Antibody Fv variants against an Actinomycetota glutaredoxin family protein

The target was a glutaredoxin family protein from Actinomycetota, possibly a single domain of it.

Target sequence: MSLVLFSRPGCHLCDDARVILDRLGEPYEEVDITVDDALHAAYLERIPVVALDGKELFELFVDEPALRGRLDRVNRR

Starting Fv: VH: QVQLQESGAGLVKPSETLSLTCGVAGGSITGYPWSWIRQPPGKGLEWIGEIRYGAKTNYNPSLKSRVTISVDTSKSQFSLKLSSVTAADTAVYYCARTLIVNSIISGFGYWGQGTLVTVSS VL: DIQMTQSPSILSASVGDRVTITCRASQSINIDLAWYQQKPGKAPTLVIYDADLLHSGVPSRFSGTESGTEFTLTISSLQPDDFATYYCQQDQSHPYTFGQGTKLEIK

Backbone model:
């Protein structure tokens, strides 16, 4: 299971997403989109983006109950 | 309730461009992913690609060099162009929209009725 | 690309039977699996999404289950309206891919 947050420094909405992910207690990786021109072009107007195993679940605003429910279903497998 | 309808020429000559339009009624076009899916007669389904939020496209790599999907928000339409067609592109073409369930994109809940496009000389 | 393999290709059954159709993914897709029903000359219609959730208006005799990379569609008591071709489809990652279909025929 691979939970990823696509973000950049100075992104206020990304800070909000990080708070939610930290509260959930699942390990996640954060990818700074500014380190790669392709990532920057793909994500700049969409961040924060939260993905689980490559499926992009949320953009801009993370629905914490929905993410928790999805993680619970995936973990029960 | 969202309703989808495909339109366009039903016969296309080899090497030419297949062009279809999907009219969208009963909902906003810019808030959802919109897909084209095709089915050769008597065969299974193939996802062609999508356009999200009026701008971002994702194409099936098997078709990527030949596919263009676009949206006209003022007409509530999105369209498919498939260039350099051959007999293998003969299929029923569907436009479709996903469900969004608890903010998560899920299966295709809305389909057009489909339109047969035949590639023949 | 994630390959979706359905079995059987053709299933003959009678009204009232319990039937099961299987779909196997070539890699993990978590719960990102949908089932569709298609009747001749018609567009597919969504039956199950997210592996086991019933789409609005679908009868409760339809159910979905999953175990690892295997997914099943079950019809607990087959009705005349249920004879059709069924497709599974993964929406875990692009490109979205479909199984080759299972034709459910009257015995």
């Amino acid at each position: 299971m691979s939970l990823v947050l696509f973000s950049r420094p100075g992104c206020h909405l990304c800070d909000d997403a990080r708070v939610i992910l930290d509260r959930l207690g699942e390990p996640y990786e954060e990818v700074d989109i500014t380190v790669d021109d392709a990532l920057h072009a793909a994500y700049l107007e969409r961040i924060p983006v939260v993905a689980l195993d490559g499926k992009e679940l949320f953009e801009l605003f993370v629905d914490e109950p929905a993410l928790r429910g999805r993680l619970d279903r995936v973990n029960r497998r | 309730q969202v309703q989808l309808q495909e339109s366009g020429a039903g016969l296309v000559k080899p090497s030419e461009t297949l062009s279809l339009t999907c009219g969208v009624a009963g909902g906003s076009i810019t808030g959802y992913p919109w897909s084209w899916i095709r089915q050769p007669p008597g065969k299974g389904l193939e996802w062609i690609g999508e356009i999200r939020y009026g701008a971002k496209t994702n194409y099936n790599p098997s078709l990527k060099s030949r596919v263009t999907i676009s949206v006209d928000t003022s007409k509530s339409q999105f369209s498919l162009k498939l260039s350099s067609v051959t007999a293998a592109d003969t299929a029923v073409y569907y436009c479709a929209r996903t469900l969004i369930v608890n903010s998560i994109i899920s299966g295709f809940g809305y389909w057009g009725q489909g339109t047969l496009v035949t590639v023949s000389s | 690309d994630i390959q979706m393999t359905q079995s059987p290709s053709i299933l003959s059954a009678s009204v009232g039977d319990r039937v099961t159709i299987t779909c196997r993914a070539s890699q993990s897709i978590n719960i990102d699996l949908a089932w569709y029903q298609q009747k001749p000359g018609k567009a597919p219609t969504l039956v199950i999404y997210d592996a086991d959730l019933l789409h609005s208006g679908v009868p409760s005799r339809f159910s979905g289950t999953e175990s690892g990379t295997e997914f099943t569609l079950t019809i607990s008591s087959l009705q005349p309206d249920d004879f059709a071709t069924y497709y599974c489809q993964q929406d875990q990652s692009h490109p979205y891919t479909f199984g080759q279909g299972t034709k459910l025929e009257i015995k």

The site covered strand residues Leu52, Lys55, Leu57, Phe58 and Glu59, helical residues Ala66, Arg70 and Arg73, and loop residues Arg46, Asp53, Leu60, Asp63 and Arg77. Target residues carry no prefix here, while H: and L: mark the antibody's heavy and light chains, each numbered sequentially.

Each variant was made from, and compared with, the best design so far, called the baseline. Every structure, and every gain, loss or tie, was estimated by computation rather than measured.

Variant 1 put arginine in place of H:Lys56, a CDR-H2 residue lying close to the like charge of Arg46. Predicted affinity rose, and this became the baseline. The arginine was still near that charge, but now rested against Arg46 and formed a salt bridge with Glu59. Its longer reach and broad guanidinium group probably made that pairing possible.

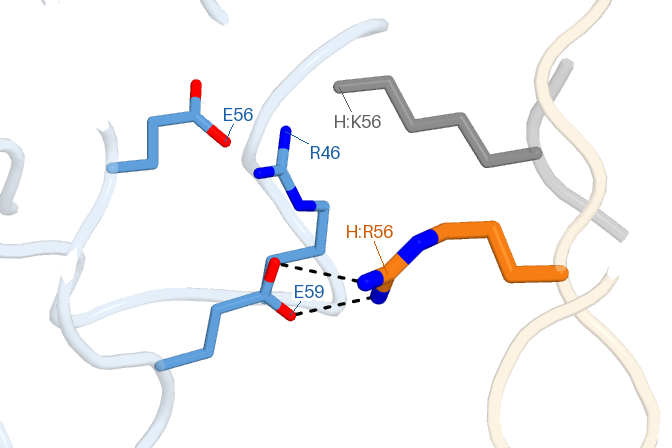
Arginine (orange) in place of H:Lys56 (gray), with target residues Arg46, Glu56 and Glu59 (blue). Each close-up shows one of several predicted models, with close polar atoms joined by dashes; the text follows the consensus of the predictions, so the two can differ.

Variant 2 had leucine in place of L:Asp50 in CDR-L2, which made a salt bridge with Arg70 and a backbone hydrogen bond to Arg73. It scored below the baseline and was dropped. The backbone bond survived, but the bridge went and the antibody shifted on the target. H:Tyr53 met Leu60 and H:Ile100 met Asp63, while H:Ser103 lost its hydrogen bond to Asp63 and H:Ile104 left Phe58 and Arg70. The disturbance of CDR-H3 may have mattered more than the bridge itself.

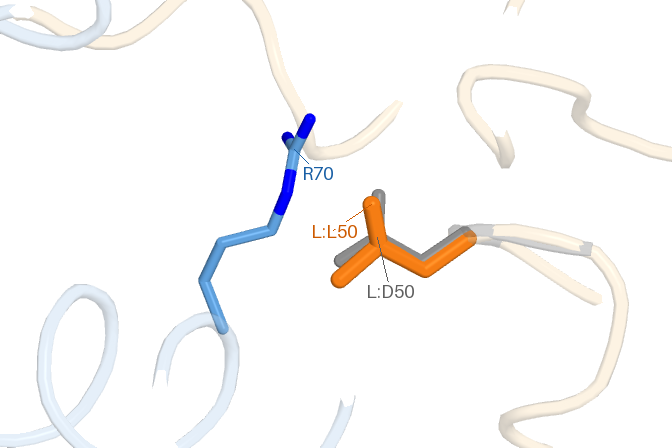
Leucine in place of L:Asp50 beside Arg70, with the previous binder overlaid on the new pose.

Variant 3 carried tyrosine in place of L:Asp91 in CDR-L3, which held Lys55 through a salt bridge and a backbone hydrogen bond. It scored above the baseline and replaced it. Tyrosine kept only the backbone bond, and both the hydrogen bond from L:Asn30 to Arg77 and the bridge from L:Asp50 to Arg70 disappeared. These contacts did not explain the gain, though the acid may have been dispensable because L:Asp32 also paired with Lys55.

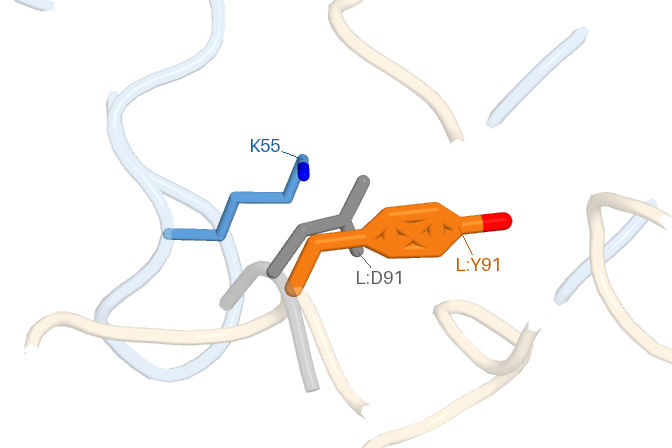
Tyrosine in place of L:Asp91, shown with Lys55.

Variant 4 put phenylalanine in place of H:Ile104, the CDR-H3 residue nestled against Leu57, Phe58 and Arg70. Predicted affinity fell, so isoleucine stayed. The ring touched the same residues and reached Ala66 as well. Since the wider contact did not help, a flat, rigid ring may have fitted this patch less well than a compact branched chain.

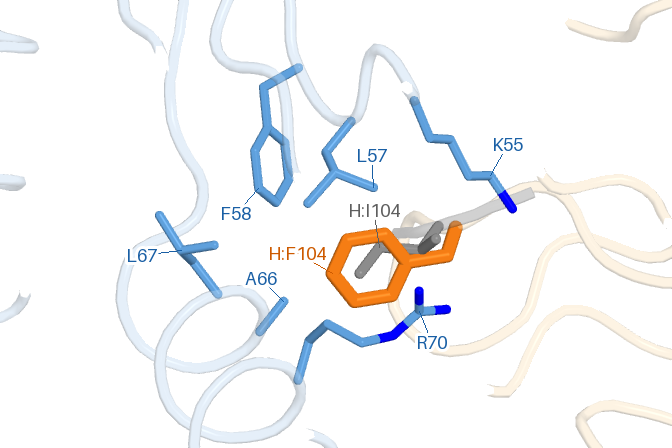
Phenylalanine in place of H:Ile104, among Leu57, Phe58, Ala66 and Arg70.

Variant 5 had lysine in place of H:Ile100, a CDR-H3 residue without lasting contact with the target. It scored about level with the baseline and was not kept. Lysine found no partner either, and a new contact between H:Asn102 and Ala66 brought no evident benefit.

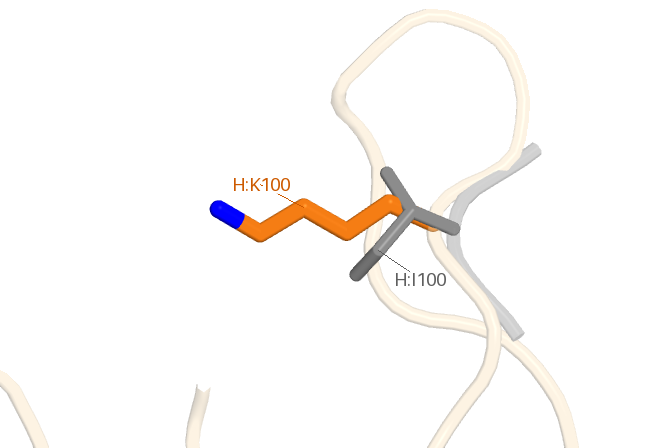
Lysine in place of H:Ile100, with no target residue near enough to draw.

Variant 6 put glutamine in place of L:Asp32 in CDR-L1, which lay against Lys55 and formed salt bridges with both Lys55 and Arg70. Predicted affinity fell sharply, and the baseline stood. Glutamine still touched Lys55 but, being neutral, made neither bridge, and H:Ile105 lost its backbone hydrogen bond to Lys55. L:Asp50 regained its bridge to Arg70 without rescuing the variant, suggesting that the charge was needed where it could serve both basic residues.

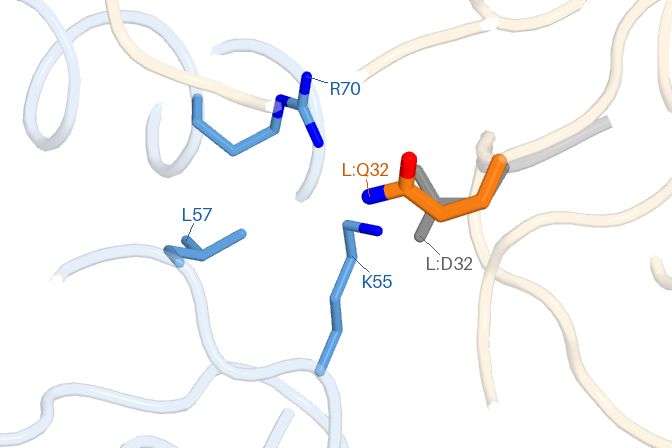
Glutamine in place of L:Asp32, with Lys55, Leu57 and Arg70.

Variant 7 carried leucine in place of L:Ile31, which leaned on Arg70 and Arg73 from CDR-L1. Predicted affinity was essentially unchanged, and isoleucine was retained. Leucine made the same contacts, so either isomer seemed able to cover the hydrocarbon stems of these arginines.

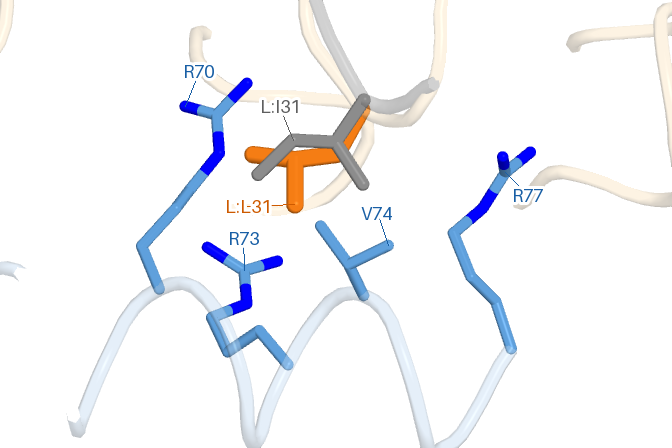
Leucine in place of L:Ile31, near Arg70, Arg73, Val74 and Arg77.

Variant 8 had leucine in place of H:Arg56, which lay against the like-charged Arg46 and paired with Glu59. It scored far below the baseline and was discarded. Leucine kept the Arg46 contact and removed the repulsion, but could not make the salt bridge. H:Arg52 took up Glu59 and L:Ile31 touched Arg77, yet these did not compensate. Together with the lysine result, this suggested that reaching Glu59 from this position outweighed the nearby like charge.

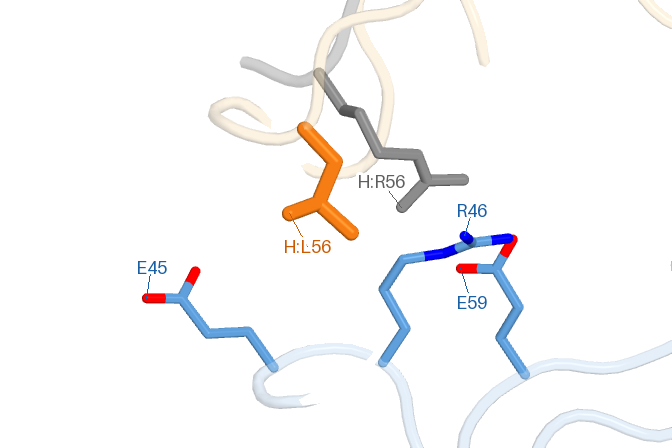
Leucine in place of H:Arg56, with Glu45, Arg46 and Glu59.

Variant 9 put tyrosine in place of L:Asp52, the CDR-L2 salt-bridge partner of Arg73. A large fall in predicted affinity left the baseline as it was. Tyrosine hydrogen-bonded to Arg73 and Arg76 and lay against the latter, while L:Asp50 exchanged its backbone bond to Arg73 for packing and a salt bridge. L:Asn30 and L:Gly68 both lost backbone hydrogen bonds to Arg77. The cost probably came from removing a well-placed charge and loosening the hold on the target's C-terminal end.

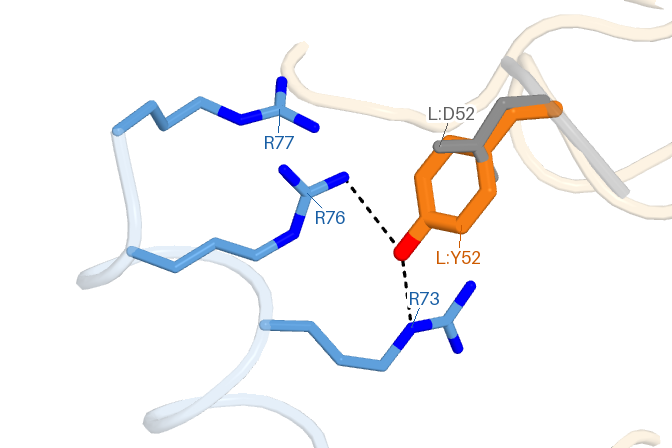
Tyrosine in place of L:Asp52, beside Arg73, Arg76 and Arg77.

Variant 10 carried tyrosine in place of L:Gln92 in CDR-L3, which hydrogen-bonded to the backbone of Asp53 and touched Lys55. It scored far below the baseline and was set aside. The complex could not be modelled reliably, so its contacts were unknown. One possibility was that a bulky ring could not stand in for a slender amide so near the target's backbone.

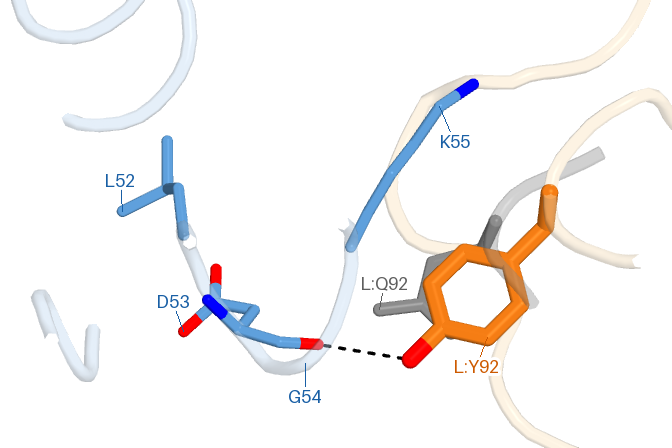
Tyrosine in place of L:Gln92, with Leu52, Asp53, Gly54 and Lys55.

Variant 11 had tyrosine in place of L:Asp32, the acid bridging Lys55 and Arg70. Predicted affinity fell, and aspartate remained. The ring lay against both residues and hydrogen-bonded to Arg70, but the salt bridges were gone. So were the backbone bond from H:Ile105 to Lys55 and the bonds from L:Asn30 to Asp53 and Arg77. The loss was smaller than with glutamine, perhaps because the Arg70 contacts partly made up for the missing charge.

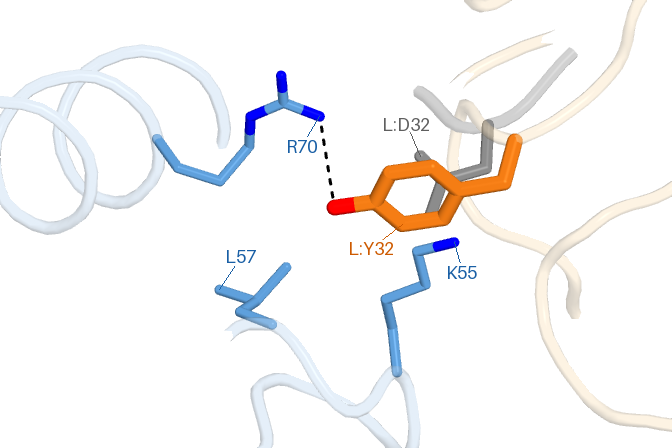
Tyrosine in place of L:Asp32, with Lys55, Leu57 and Arg70.

Variant 12 put phenylalanine in place of L:Tyr91, whose contact was a backbone hydrogen bond to Lys55. The edit scored below the baseline and was not adopted. Phenylalanine kept that bond and also pressed against Lys55, and L:Asn30 recovered a hydrogen bond to Arg77. The comparison pointed to a role for the tyrosine hydroxyl, although no target contact accounted for it.

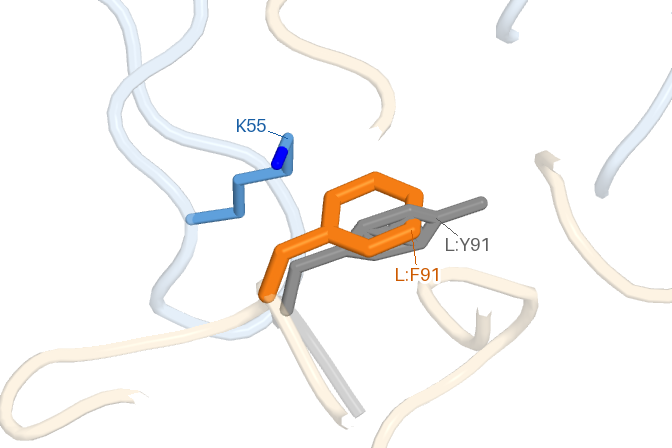
Phenylalanine in place of L:Tyr91, next to Lys55.

Variant 13 carried phenylalanine in place of H:Tyr53, a CDR-H2 residue that did not consistently touch the target. Predicted affinity held steady, and the baseline was unchanged. Phenylalanine was equally unengaged, so this hydroxyl appeared to contribute little.

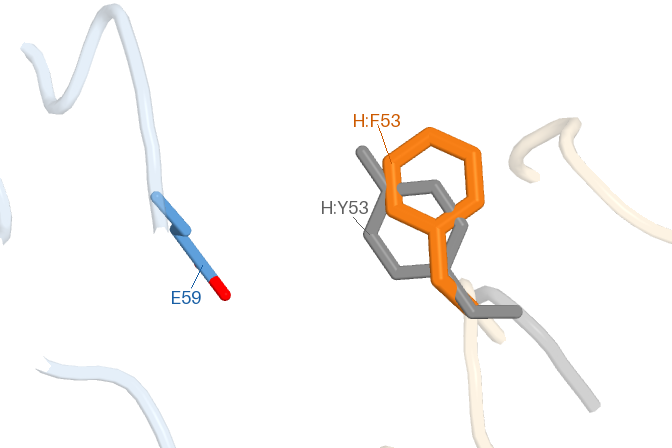
Phenylalanine in place of H:Tyr53, shown with Glu59.

Variant 14 had arginine in place of H:Tyr53, the same unengaged residue. Predicted affinity rose, making this the new baseline. The arginine only grazed Leu60, too little to explain the gain. Longer-range attraction to Glu59, which neither aromatic residue could offer, was plausible, but no salt bridge appeared.

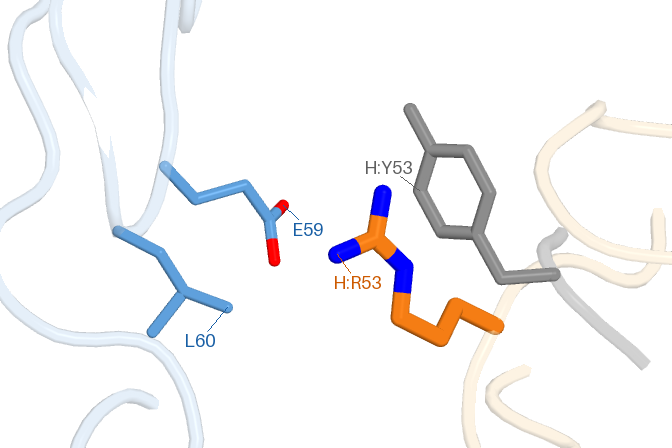
Arginine in place of H:Tyr53, with Glu59 and Leu60.

Variant 15 put leucine in place of H:Ile104, which sat against Leu57, Phe58 and Arg70. It scored below the baseline and was dropped. Leucine touched the same residues, but neighbouring H:Ile105 lost its backbone hydrogen bond to Lys55. With phenylalanine also disfavored, isoleucine's branching close to the backbone may have best suited both the patch and the loop's shape.

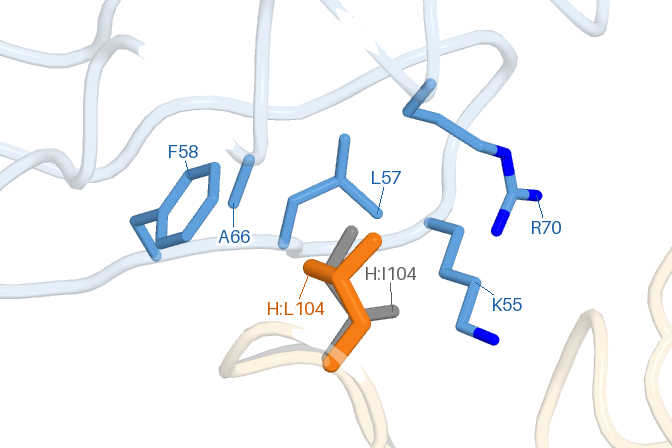
Leucine in place of H:Ile104, among Lys55, Leu57, Phe58, Ala66 and Arg70.

Variant 16 carried arginine in place of H:Gly54, which had no persistent target contact in CDR-H2. It scored on a par with the baseline and was not carried forward. The arginine formed a salt bridge with Glu45, whose benefit may have been cancelled by solvent exposure or by the loss of glycine's flexibility.

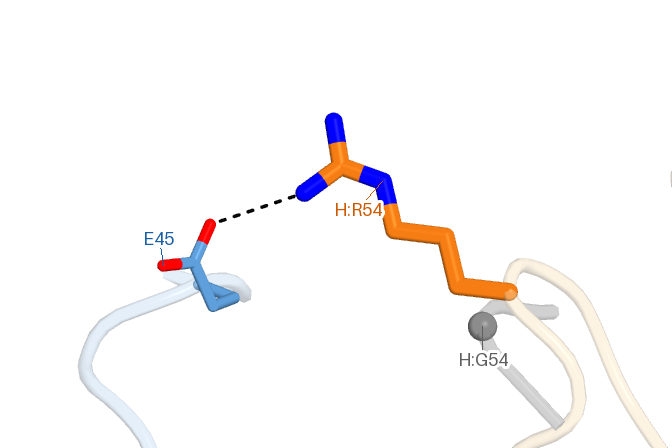
Arginine in place of H:Gly54, beside Glu45.

The best design was variant 14, combining arginine in place of H:Lys56, tyrosine in place of L:Asp91 and arginine in place of H:Tyr53. It scored far above the start, and its interface was predicted with confidence.

Final Fv: VH: QVQLQESGAGLVKPSETLSLTCGVAGGSITGYPWSWIRQPPGKGLEWIGEIRRGARTNYNPSLKSRVTISVDTSKSQFSLKLSSVTAADTAVYYCARTLIVNSIISGFGYWGQGTLVTVSS VL: DIQMTQSPSILSASVGDRVTITCRASQSINIDLAWYQQKPGKAPTLVIYDADLLHSGVPSRFSGTESGTEFTLTISSLQPDDFATYYCQQYQSHPYTFGQGTKLEIK

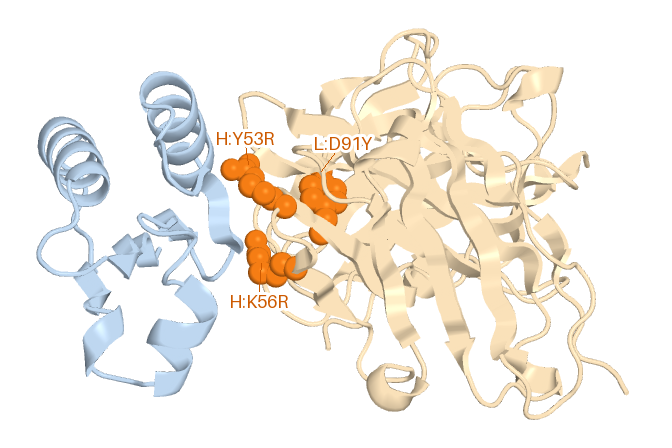
The final complex, with the target pale blue, the binder pale orange and side chains that differ from the start as orange spheres.

The predictions favored well-placed light-chain acids against the target's basic residues, especially L:Asp32 at Lys55 and Arg70, and L:Asp52 at Arg73. They also preferred aspartate to leucine at L:50, glutamine at L:92 against the Asp53 backbone, and tyrosine over aspartate or phenylalanine at L:91. On the heavy chain they favored isoleucine at H:104 on the Leu57 and Phe58 patch, arginine at H:56 to reach Glu59, and arginine at H:53 for less clear reasons. L:Asn30, L:Glu66 and L:Gly68 held Arg77, H:Ser103 held Asp63 and H:Ile105 held Lys55, though none of these was varied. The edits to avoid, by these predictions, were neutral replacements for the CDR-L1 and CDR-L2 acids or for H:Arg56, a bulky ring at L:92, and leucine or phenylalanine at H:104. An added contact alone was a poor guide to higher predicted affinity.